Designing a nanobody against a HicA family toxin

The target is a HicA family addiction module toxin from Candidatus Wolfebacteria, or possibly one domain of it.

Target sequence: MKKLFVNTKSTSSSELEHIARKCDFRVVQGKKHTKIETTDGVFITTVPRHAKIKREVAKEIVKRMNEHGAGIEYI

The binder is a 121-residue nanobody, numbered sequentially rather than by an antibody scheme.

Starting sequence: QVQLQESGGGLVQAGGSLRLSCAASGRIPSTLAIGWFRQAPGTEREFVAAIHWDDGRAYYADSVKGRFTISIDKAKNTVYLQMNSLKPEDTAVYYCAAIRGAKDIDEIDYWGQGTQVTVSS

In silico complex, binder last:
């Protein structure tokens, strides 16, 4: 049963990081961008630092999290 | 801030149809999505369908694909959920809500009273 939602036309880096934490992923700040990893350190994706993320980028980020079991409904 | 009001629920026999309405008022951002959710007694609220306001692209839960259709009438500021081939397991209170950004369902601030749909066998 899906409880997490992303409107890919209207989301930000901080919102995607918030959702990643809800999935119990690690959010790791790098020099140029943020990384999302599993709890045991397996790389999932990167998140650019923007107040508004382009739709196709948001979709890819969510798809990568879903490949690791996030269960996010994105639209 | 958009305000939403559900209507159109009722009692229907299995195999029947109902159309739910979600009337929107207030400011409606072009990037807004409107979603339908449902909750049966003793269960958590679950996603049913969503639609983007600007282009009408629709998304459905697997359990309703092919049976339910979500649509927009922008002239009436209303989102519809056409529910066909109804089954007893579709019995629930149906809610519409705005979907903006990235959220847990528990973080949605605006839930109306909902509209009851009861499907008898």
């Amino acid at each position: 049963m899906k409880k997490l939602f992303v409107n890919t036309k209207s989301t930000s880096s901080s919102e995607l990081e918030h959702i990643a934490r809800k999935c119990d992923f690690r959010v790791v700040q790098g020099k140029k961008h943020t990384k999302i990893e599993t709890t045991d350190g397996v790389f999932i994706t990167t998140v650019p630092r923007h107040a508004k993320i382009k739709r196709e980028v948001a979709k890819e980020i969510v798809k990568r999290m879903n490949e690791h079991g996030a269960g996010i409904e994105y639209i | 801030q958009v305000q939403l009001q559900e209507s159109g629920g009722g009692l229907v026999q299995a195999g029947g149809s109902l159309r739910l309405s979600c009337a929107a008022s207030g400011r409606i951002p072009s990037t807004l999505a409107i979603g339908w959710f449902r909750q049966a007694p003793g269960t958590e609220r679950e996603f049913v369908a969503a639609i983007h306001w600007d282009d009408g692209r629709a998304y459905y839960a697997d359990s309703v694909k092919g049976r339910f259709t979500i649509s927009i009438d922008k002239a009436k500021n209303t989102v519809y959920l056409q529910m066909n081939s109804l089954k007893p397991e579709d019995t629930a209170v149906y809610y519409c809500a705005a979907i903006r950004g990235a959220k847990d369902i528990d973080e949605i601030d605006y839930w109306g009273q909902g509209t009851q749909v009861t499907v008898s066998s």

The site on the target takes in the strand from Leu4 to Asn7 with its flanking loops, a helix carrying Glu15, His18, Ile19 and Lys22, the strand from Glu73 to Ile75, and Lys52 and Arg55. All structures and binding effects here come from calculation, not experiment. Each design mutates the reference, meaning the best nanobody so far, and is compared with it. The starting sequence is the first reference.

Design 1. With Tyr59Lys + Gly101Phe + Ala102Leu, predicted binding is greatly reduced. In the reference, Tyr59 of CDR2 hydrogen-bonds to target Arg55 and rests against Ile75. In CDR3, Gly101 pairs its backbone with target Asn7 and Ser10, and Ala102 nestles against Val6, Glu15 and Ile19. The mutant cannot be placed reliably on the target. Crowding in CDR3 or a lysine beside target Arg55 could each contribute.

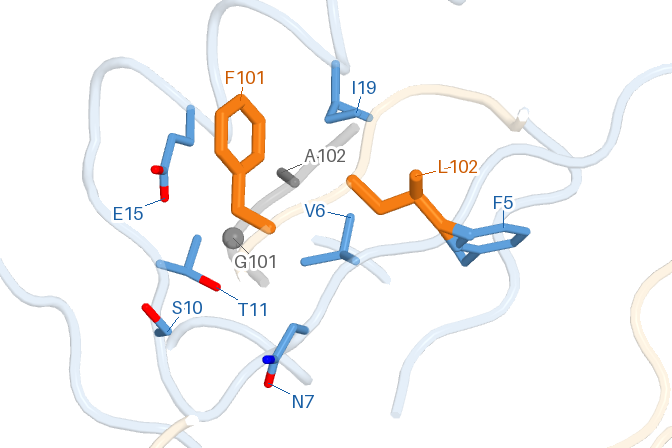
Ala102Leu and Gly101Phe near target Val6, Asn7, Ser10, Glu15 and Ile19, with old side chains gray, new ones orange and target residues blue. Dashes in these pictures mark polar contacts in a single prediction; the text follows the consensus of the predictions, so the two can differ.

Design 2. Leu32His + His52Trp + Tyr59Pro is computed to be strongly unfavorable. Leu32 of CDR1 only grazes target Asn7, whereas His52 of CDR2 hydrogen-bonds to it and lies against Lys9 and Ile75. No dependable complex emerges for the mutant. Tryptophan may be too large and proline may distort the binder's strand, but the effects cannot be separated.

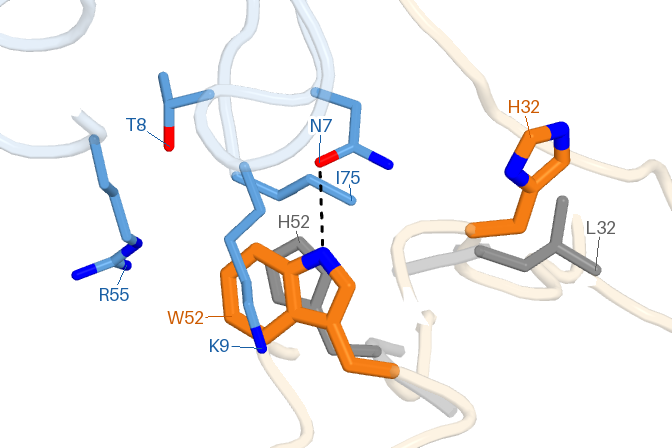
His52Trp and Leu32His with target Asn7, Lys9, Arg55 and Ile75.

Design 3. Under Arg100Gly, the modelled interface deteriorates sharply. This CDR3 residue makes only glancing contact with target Asn7 and Ser10, before and after, so the contacts do not explain the loss. One possibility is that a glycine next to Gly101 leaves the loop too flexible.

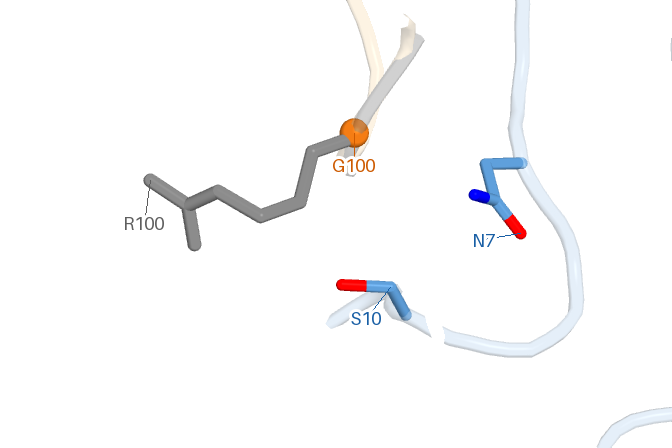
Arg100Gly beside target Asn7 and Ser10.

Design 4. Thr31Asp + Ile99Leu + Glu107Asp leaves predicted binding essentially unchanged. Asp31 in CDR1 keeps the backbone hydrogen bond to target Asn7 and the contact with Lys9, adding Ser10 and a salt bridge to Lys52. Leu99 in CDR3 still meets target Asn7 and Ile75 and also reaches Phe5. Further along CDR3, Asp107 retains the salt bridge to target Lys22 but loses glutamate's hydrogen bond and packing with His18. Gains and losses may cancel, and the reference stays.

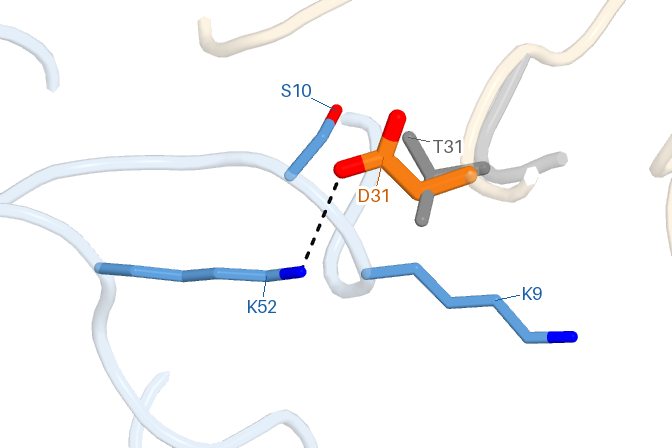
Thr31Asp with target Lys9, Ser10 and Lys52.

Design 5. Asp104Arg greatly reduces predicted binding. Asp104 in CDR3 lies against target Leu4 and forms a salt bridge with Lys22. Arginine touches the same residues but sets a positive charge beside the lysine, so repulsion is a likely cause. Binder Ile105 also loses contact with target Phe5.

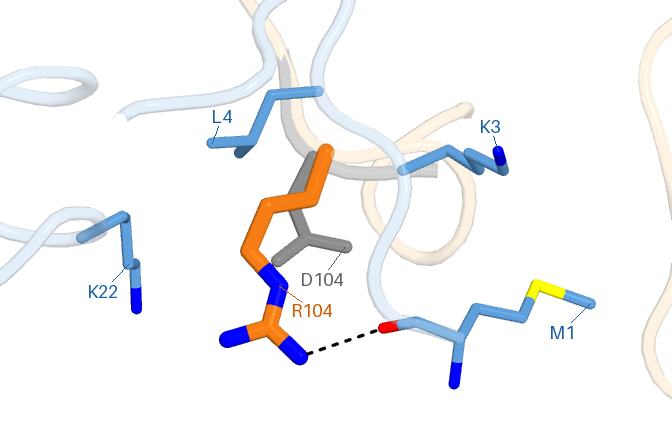
Asp104Arg with target Lys3, Leu4 and Lys22.

Design 6. For Thr31Leu + Ala102Val + Lys103Gly, the computed effect is very unfavorable. In the reference, Thr31 bonds through its backbone to target Asn7, Ala102 sits against the strand and helix, and Lys103 pairs its backbone with Phe5. The mutant's position is too uncertain to read contacts from. Valine may crowd the site and glycine may loosen the pairing, though no single mutation can be blamed.

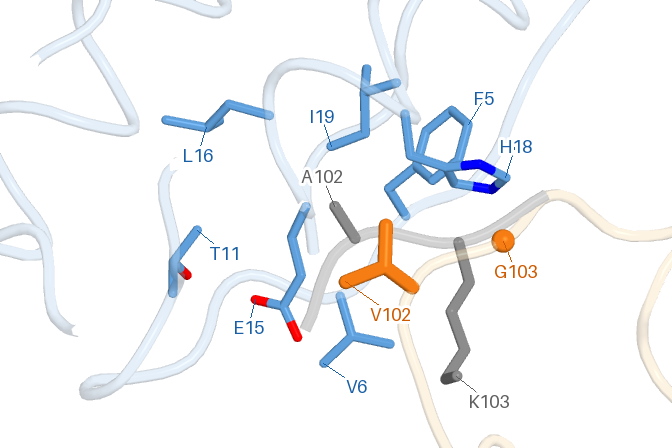
Ala102Val and Lys103Gly with target Phe5, Val6, Glu15 and Ile19.

Design 7. Predicted binding is reduced by Gly101Asp. The backbone bond to target Asn7 survives, but the one to Ser10 is lost, with binder Arg100 bonding there instead. The new carboxylate presses against target Glu15. Both the like charges and the mere presence of a side chain probably count against it.

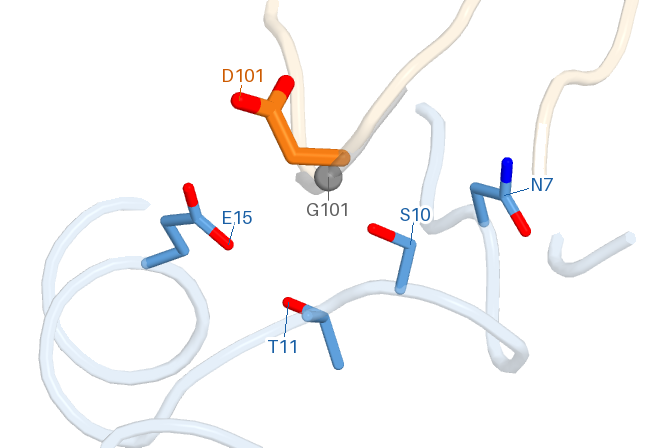
Gly101Asp with target Asn7, Ser10 and Glu15.

Design 8. The modelled interface deteriorates with Tyr59Asn. Asparagine still touches target Ile75 and trades the hydrogen bond to Arg55 for one to the backbone of Tyr74. A small amide probably covers the hydrophobic isoleucine less well than an aromatic ring, although contacts also shift elsewhere in CDR2 and CDR3.

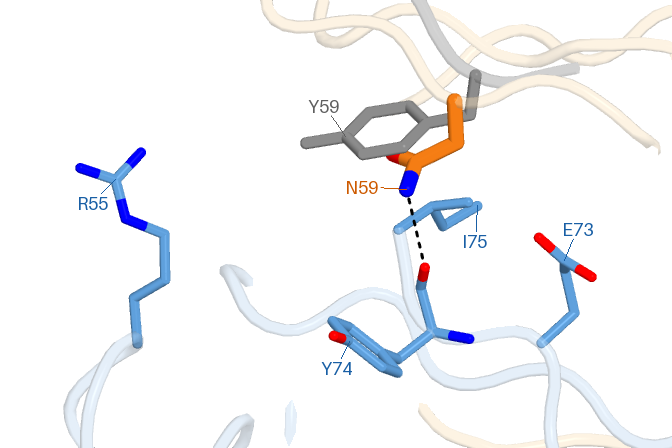
Tyr59Asn with target Arg55, Tyr74 and Ile75.

Design 9. Ala102Tyr + Ile105Met is computed to be unfavorable. Tyrosine keeps alanine's partners, reaches target Leu4 and hydrogen-bonds to His18. Met105 preserves the backbone pairing with target Lys3 but loses Phe5, while binder Ile99 parts from Ile75 and Phe47 from Glu73. The ring may win its contacts by displacing the rest of the binder, or methionine may be responsible.

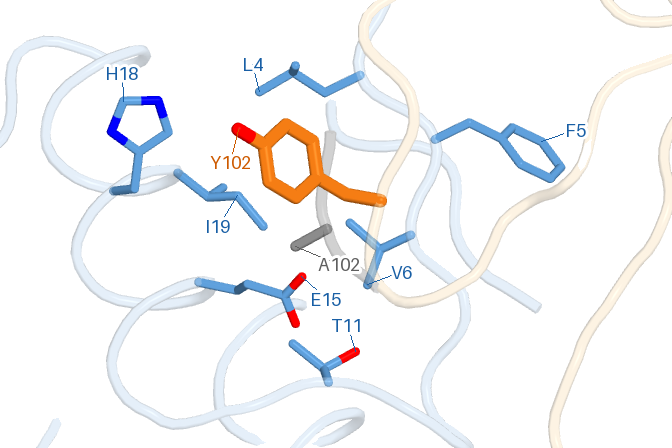
Ala102Tyr with target Leu4, Val6, Glu15, His18 and Ile19.

Design 10. Asp104Asn reduces predicted binding. The amide stays against target Leu4 but loses both the salt bridge and the packing with Lys22. Neutralizing this position costs less than reversing its charge in design 5, which suggests that a negative side chain suits this lysine-rich region.

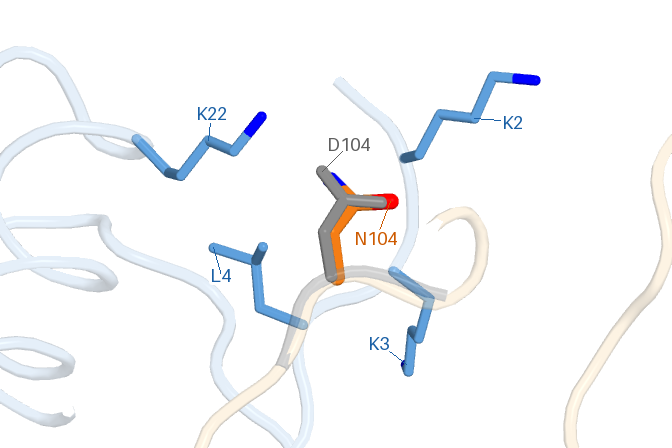
Asp104Asn with target Lys2, Lys3, Leu4 and Lys22.

Design 11. With Ile99Leu + Arg100Ile + Ala102Leu, the modelled interface deteriorates severely. These CDR3 positions normally run past target Ile75, Asn7 and Val6, but the mutant finds no well-defined binding mode. Leu99 is accommodated in design 4, so suspicion falls on the lost arginine, the enlarged residue 102, or both.

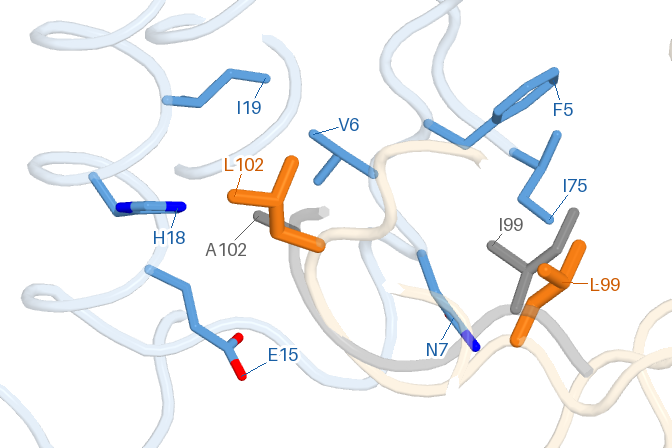
Ala102Leu and Ile99Leu with target Phe5, Val6, Asn7, Ile19 and Ile75.

Design 12. With Thr31Asp + Ile99Leu, predicted binding is improved. Both residues keep their backbone bonds to target Asn7, Leu99 remains against Ile75, and Asp31 adds Ser10 to its contact with Lys9. Binder Gly101 gains a further hydrogen bond to target Ser10, and binder His52 switches its bond from Asn7 to the Ile75 backbone. An acid may suit the nearby target lysines, although no salt bridge to Lys52 appears here and neither mutation is tested alone. This design, which differs from design 4 only in keeping Glu107, becomes the reference.

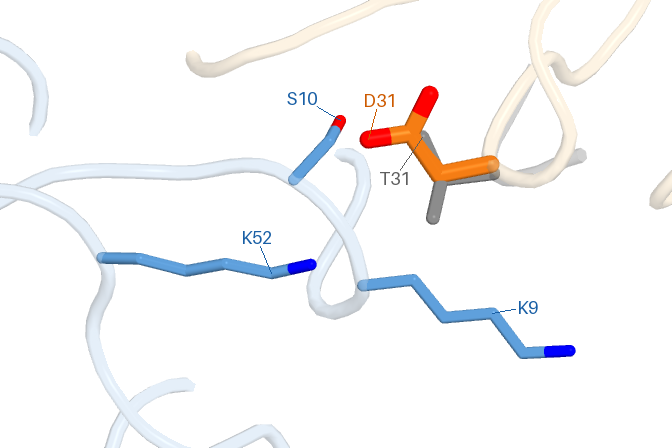
Thr31Asp shown against target Lys9, Ser10 and Lys52.

Design 13. Gly101Leu + Lys103Trp lowers predicted binding drastically. Both positions hold CDR3 to the target through backbone hydrogen bonds, to Asn7 and Ser10 from the first and to Phe5 from the second. No trustworthy arrangement is found for the mutant. Bulky side chains may keep the two backbones from approaching each other.

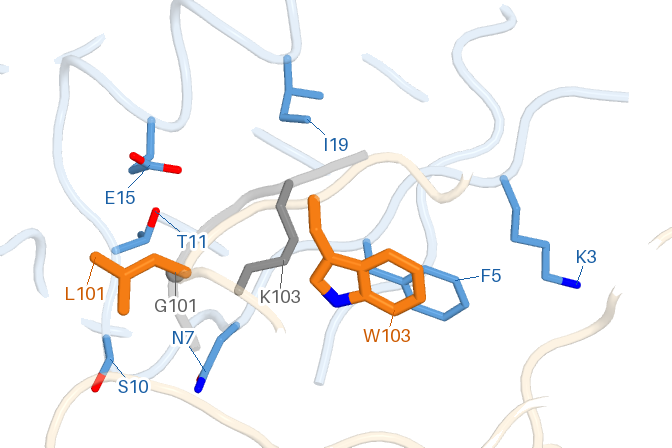
Gly101Leu and Lys103Trp with target Lys3, Phe5, Asn7 and Ser10.

Design 14. The pair Arg57Phe + Arg100Phe is computed to be unfavorable. Phe57 in CDR2 removes a positive charge near target Arg55 but makes no lasting contact, and Phe100 only brushes Asn7 and Ser10, as arginine does. These contacts offer little explanation. Together with design 3, the result hints that Arg100 supports the binder's own loop.

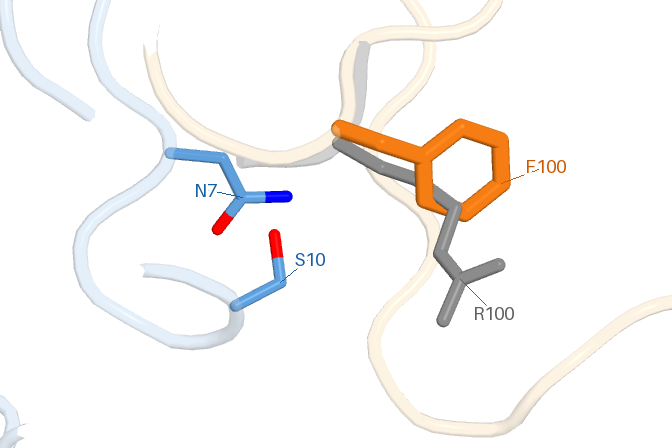
Arg100Phe beside target Asn7 and Ser10.

Design 15. The modelled interface improves with Pro29Asp + Arg57Ser + Tyr59Phe. Position 29 in CDR1 has no steady contact in either form. Ser57 removes the like charge beside target Arg55, and Phe59 gives up the hydrogen bond to that arginine while staying against Ile75. In CDR3, Asp104 and Asp106 pick up target Lys2. Relief of repulsion is plausible, but the credit cannot be divided. Comparison with design 8 suggests that the ring at 59 matters more than the hydroxyl. All three mutations enter the reference.

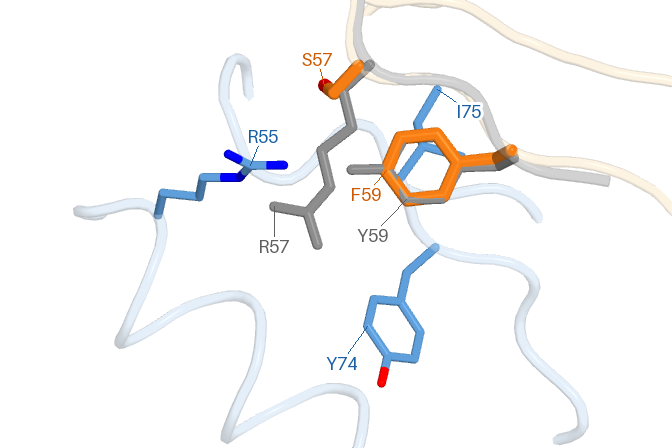
Tyr59Phe and Arg57Ser with target Arg55, Tyr74 and Ile75.

Design 16. Ala102Val is computed to be highly unfavorable. Valine meets the same target residues as alanine, Val6, Glu15 and Ile19, but binder Asp104 loses its packing with Lys22, Asp106 with Lys2, and Phe47 with Glu73. Branching so close to the backbone probably disturbs a tight fit, which may be why this smaller residue fares so badly when tyrosine could reach out to target His18.

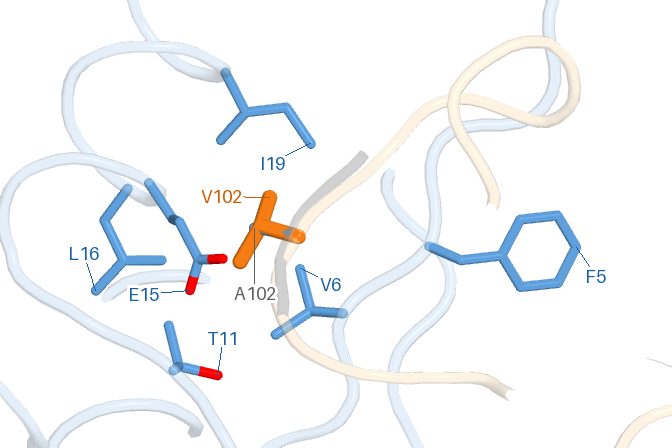
Ala102Val with target Val6, Glu15 and Ile19.

Design 17. After Ser57Asp, predicted binding is about the same. Serine hardly contacts target Arg55, whereas aspartate forms a salt bridge with it, and binder His52 gains a hydrogen bond to the same arginine. The cost of taking water away from the charges may offset their attraction. The reference keeps Ser57.

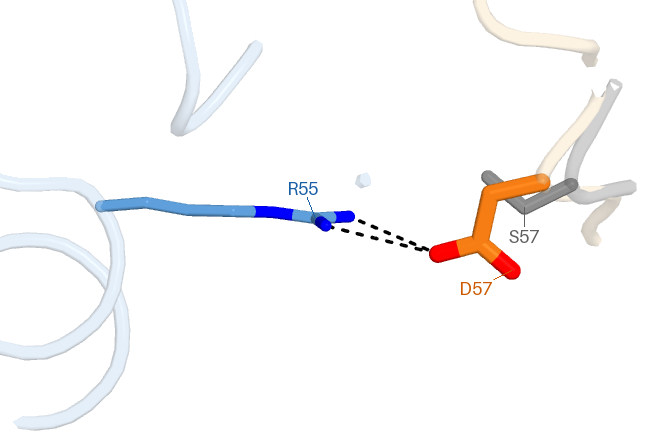
Ser57Asp with target Arg55.

Design 18. Glu107Asp makes the modelled interface deteriorate. The salt bridge to target Lys22 persists, but the hydrogen bond and packing with His18 disappear. Aspartate is one methylene shorter and apparently cannot reach both partners. This agrees with the difference between designs 4 and 12.

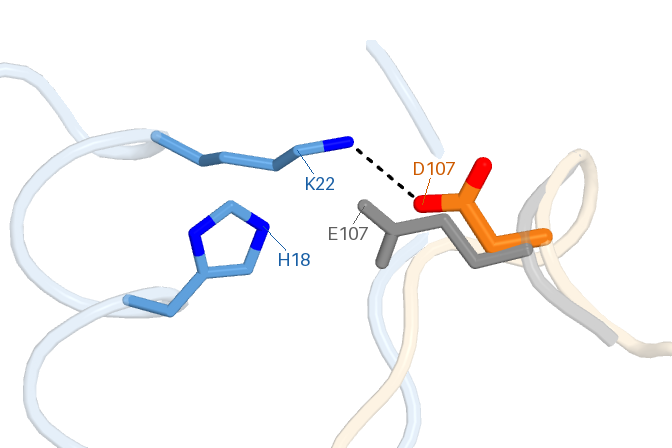
Glu107Asp with target His18 and Lys22.

Design 19. Asp106Asn is computed to be favorable. This CDR3 residue gives up its salt bridge and packing with target Lys2, and the asparagine has no stable partner. Binder Asp104 moves from target Lys2 to Leu4 and loses its salt bridge to Lys22, while framework Glu44 forms one with Lys3 and Glu46 meets Met1. The target's N-terminus may settle better once Lys2 is released, though the contacts alone do not establish this. Asn106 is carried forward.

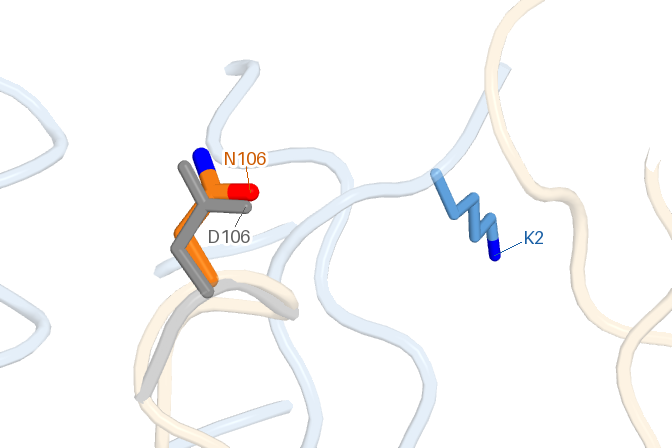
Asp106Asn with target Lys2.

Design 19 is the best overall, carrying Pro29Asp + Thr31Asp + Arg57Ser + Tyr59Phe + Ile99Leu + Asp106Asn. Its interface is modelled with confidence, and its predicted binding is much better than that of the starting nanobody.

Final sequence: QVQLQESGGGLVQAGGSLRLSCAASGRIDSDLAIGWFRQAPGTEREFVAAIHWDDGSAFYADSVKGRFTISIDKAKNTVYLQMNSLKPEDTAVYYCAALRGAKDINEIDYWGQGTQVTVSS

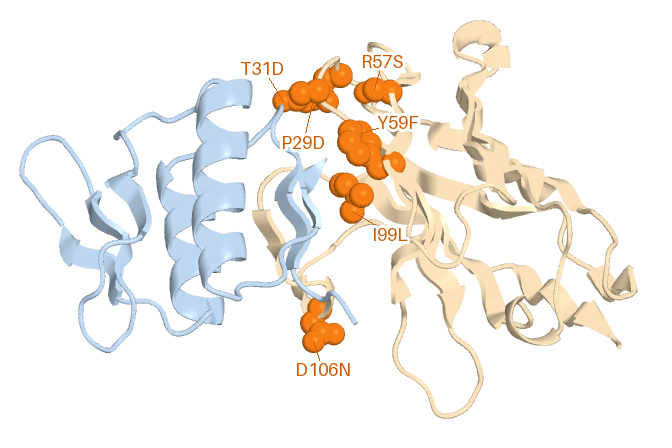
The final complex, with the target pale blue, the binder pale orange and side chains that differ from the start as orange spheres.

The predictions favor a CDR3 that lies closely along the target's N-terminal strand, with binder residues 99, 101, 103 and 105 making backbone hydrogen bonds to Asn7, Ser10, Phe5 and Lys3. They favor glycine at 101 and alanine at 102, since every design enlarging either fares worse. Arg100 is also best kept, despite its slight contact.

Around this core, the models place binder Phe37, Phe47 and Ile105 against target Phe5, and Ala50, His52, Leu99 and an aromatic ring at 59 against Ile75. They favor Glu107, long enough to reach target His18 and Lys22, and Asp104 beside Lys22, although that salt bridge is absent from the final model. Binder Asp31, Asp54 and Asp55 surround target Lys9.

The predictions argue against a positive charge at binder position 104, an acid at 101 beside target Glu15, and a shorter acid at 107. They do not reward every salt bridge: serine does as well as aspartate at 57, and neutral asparagine does better than aspartate at 106.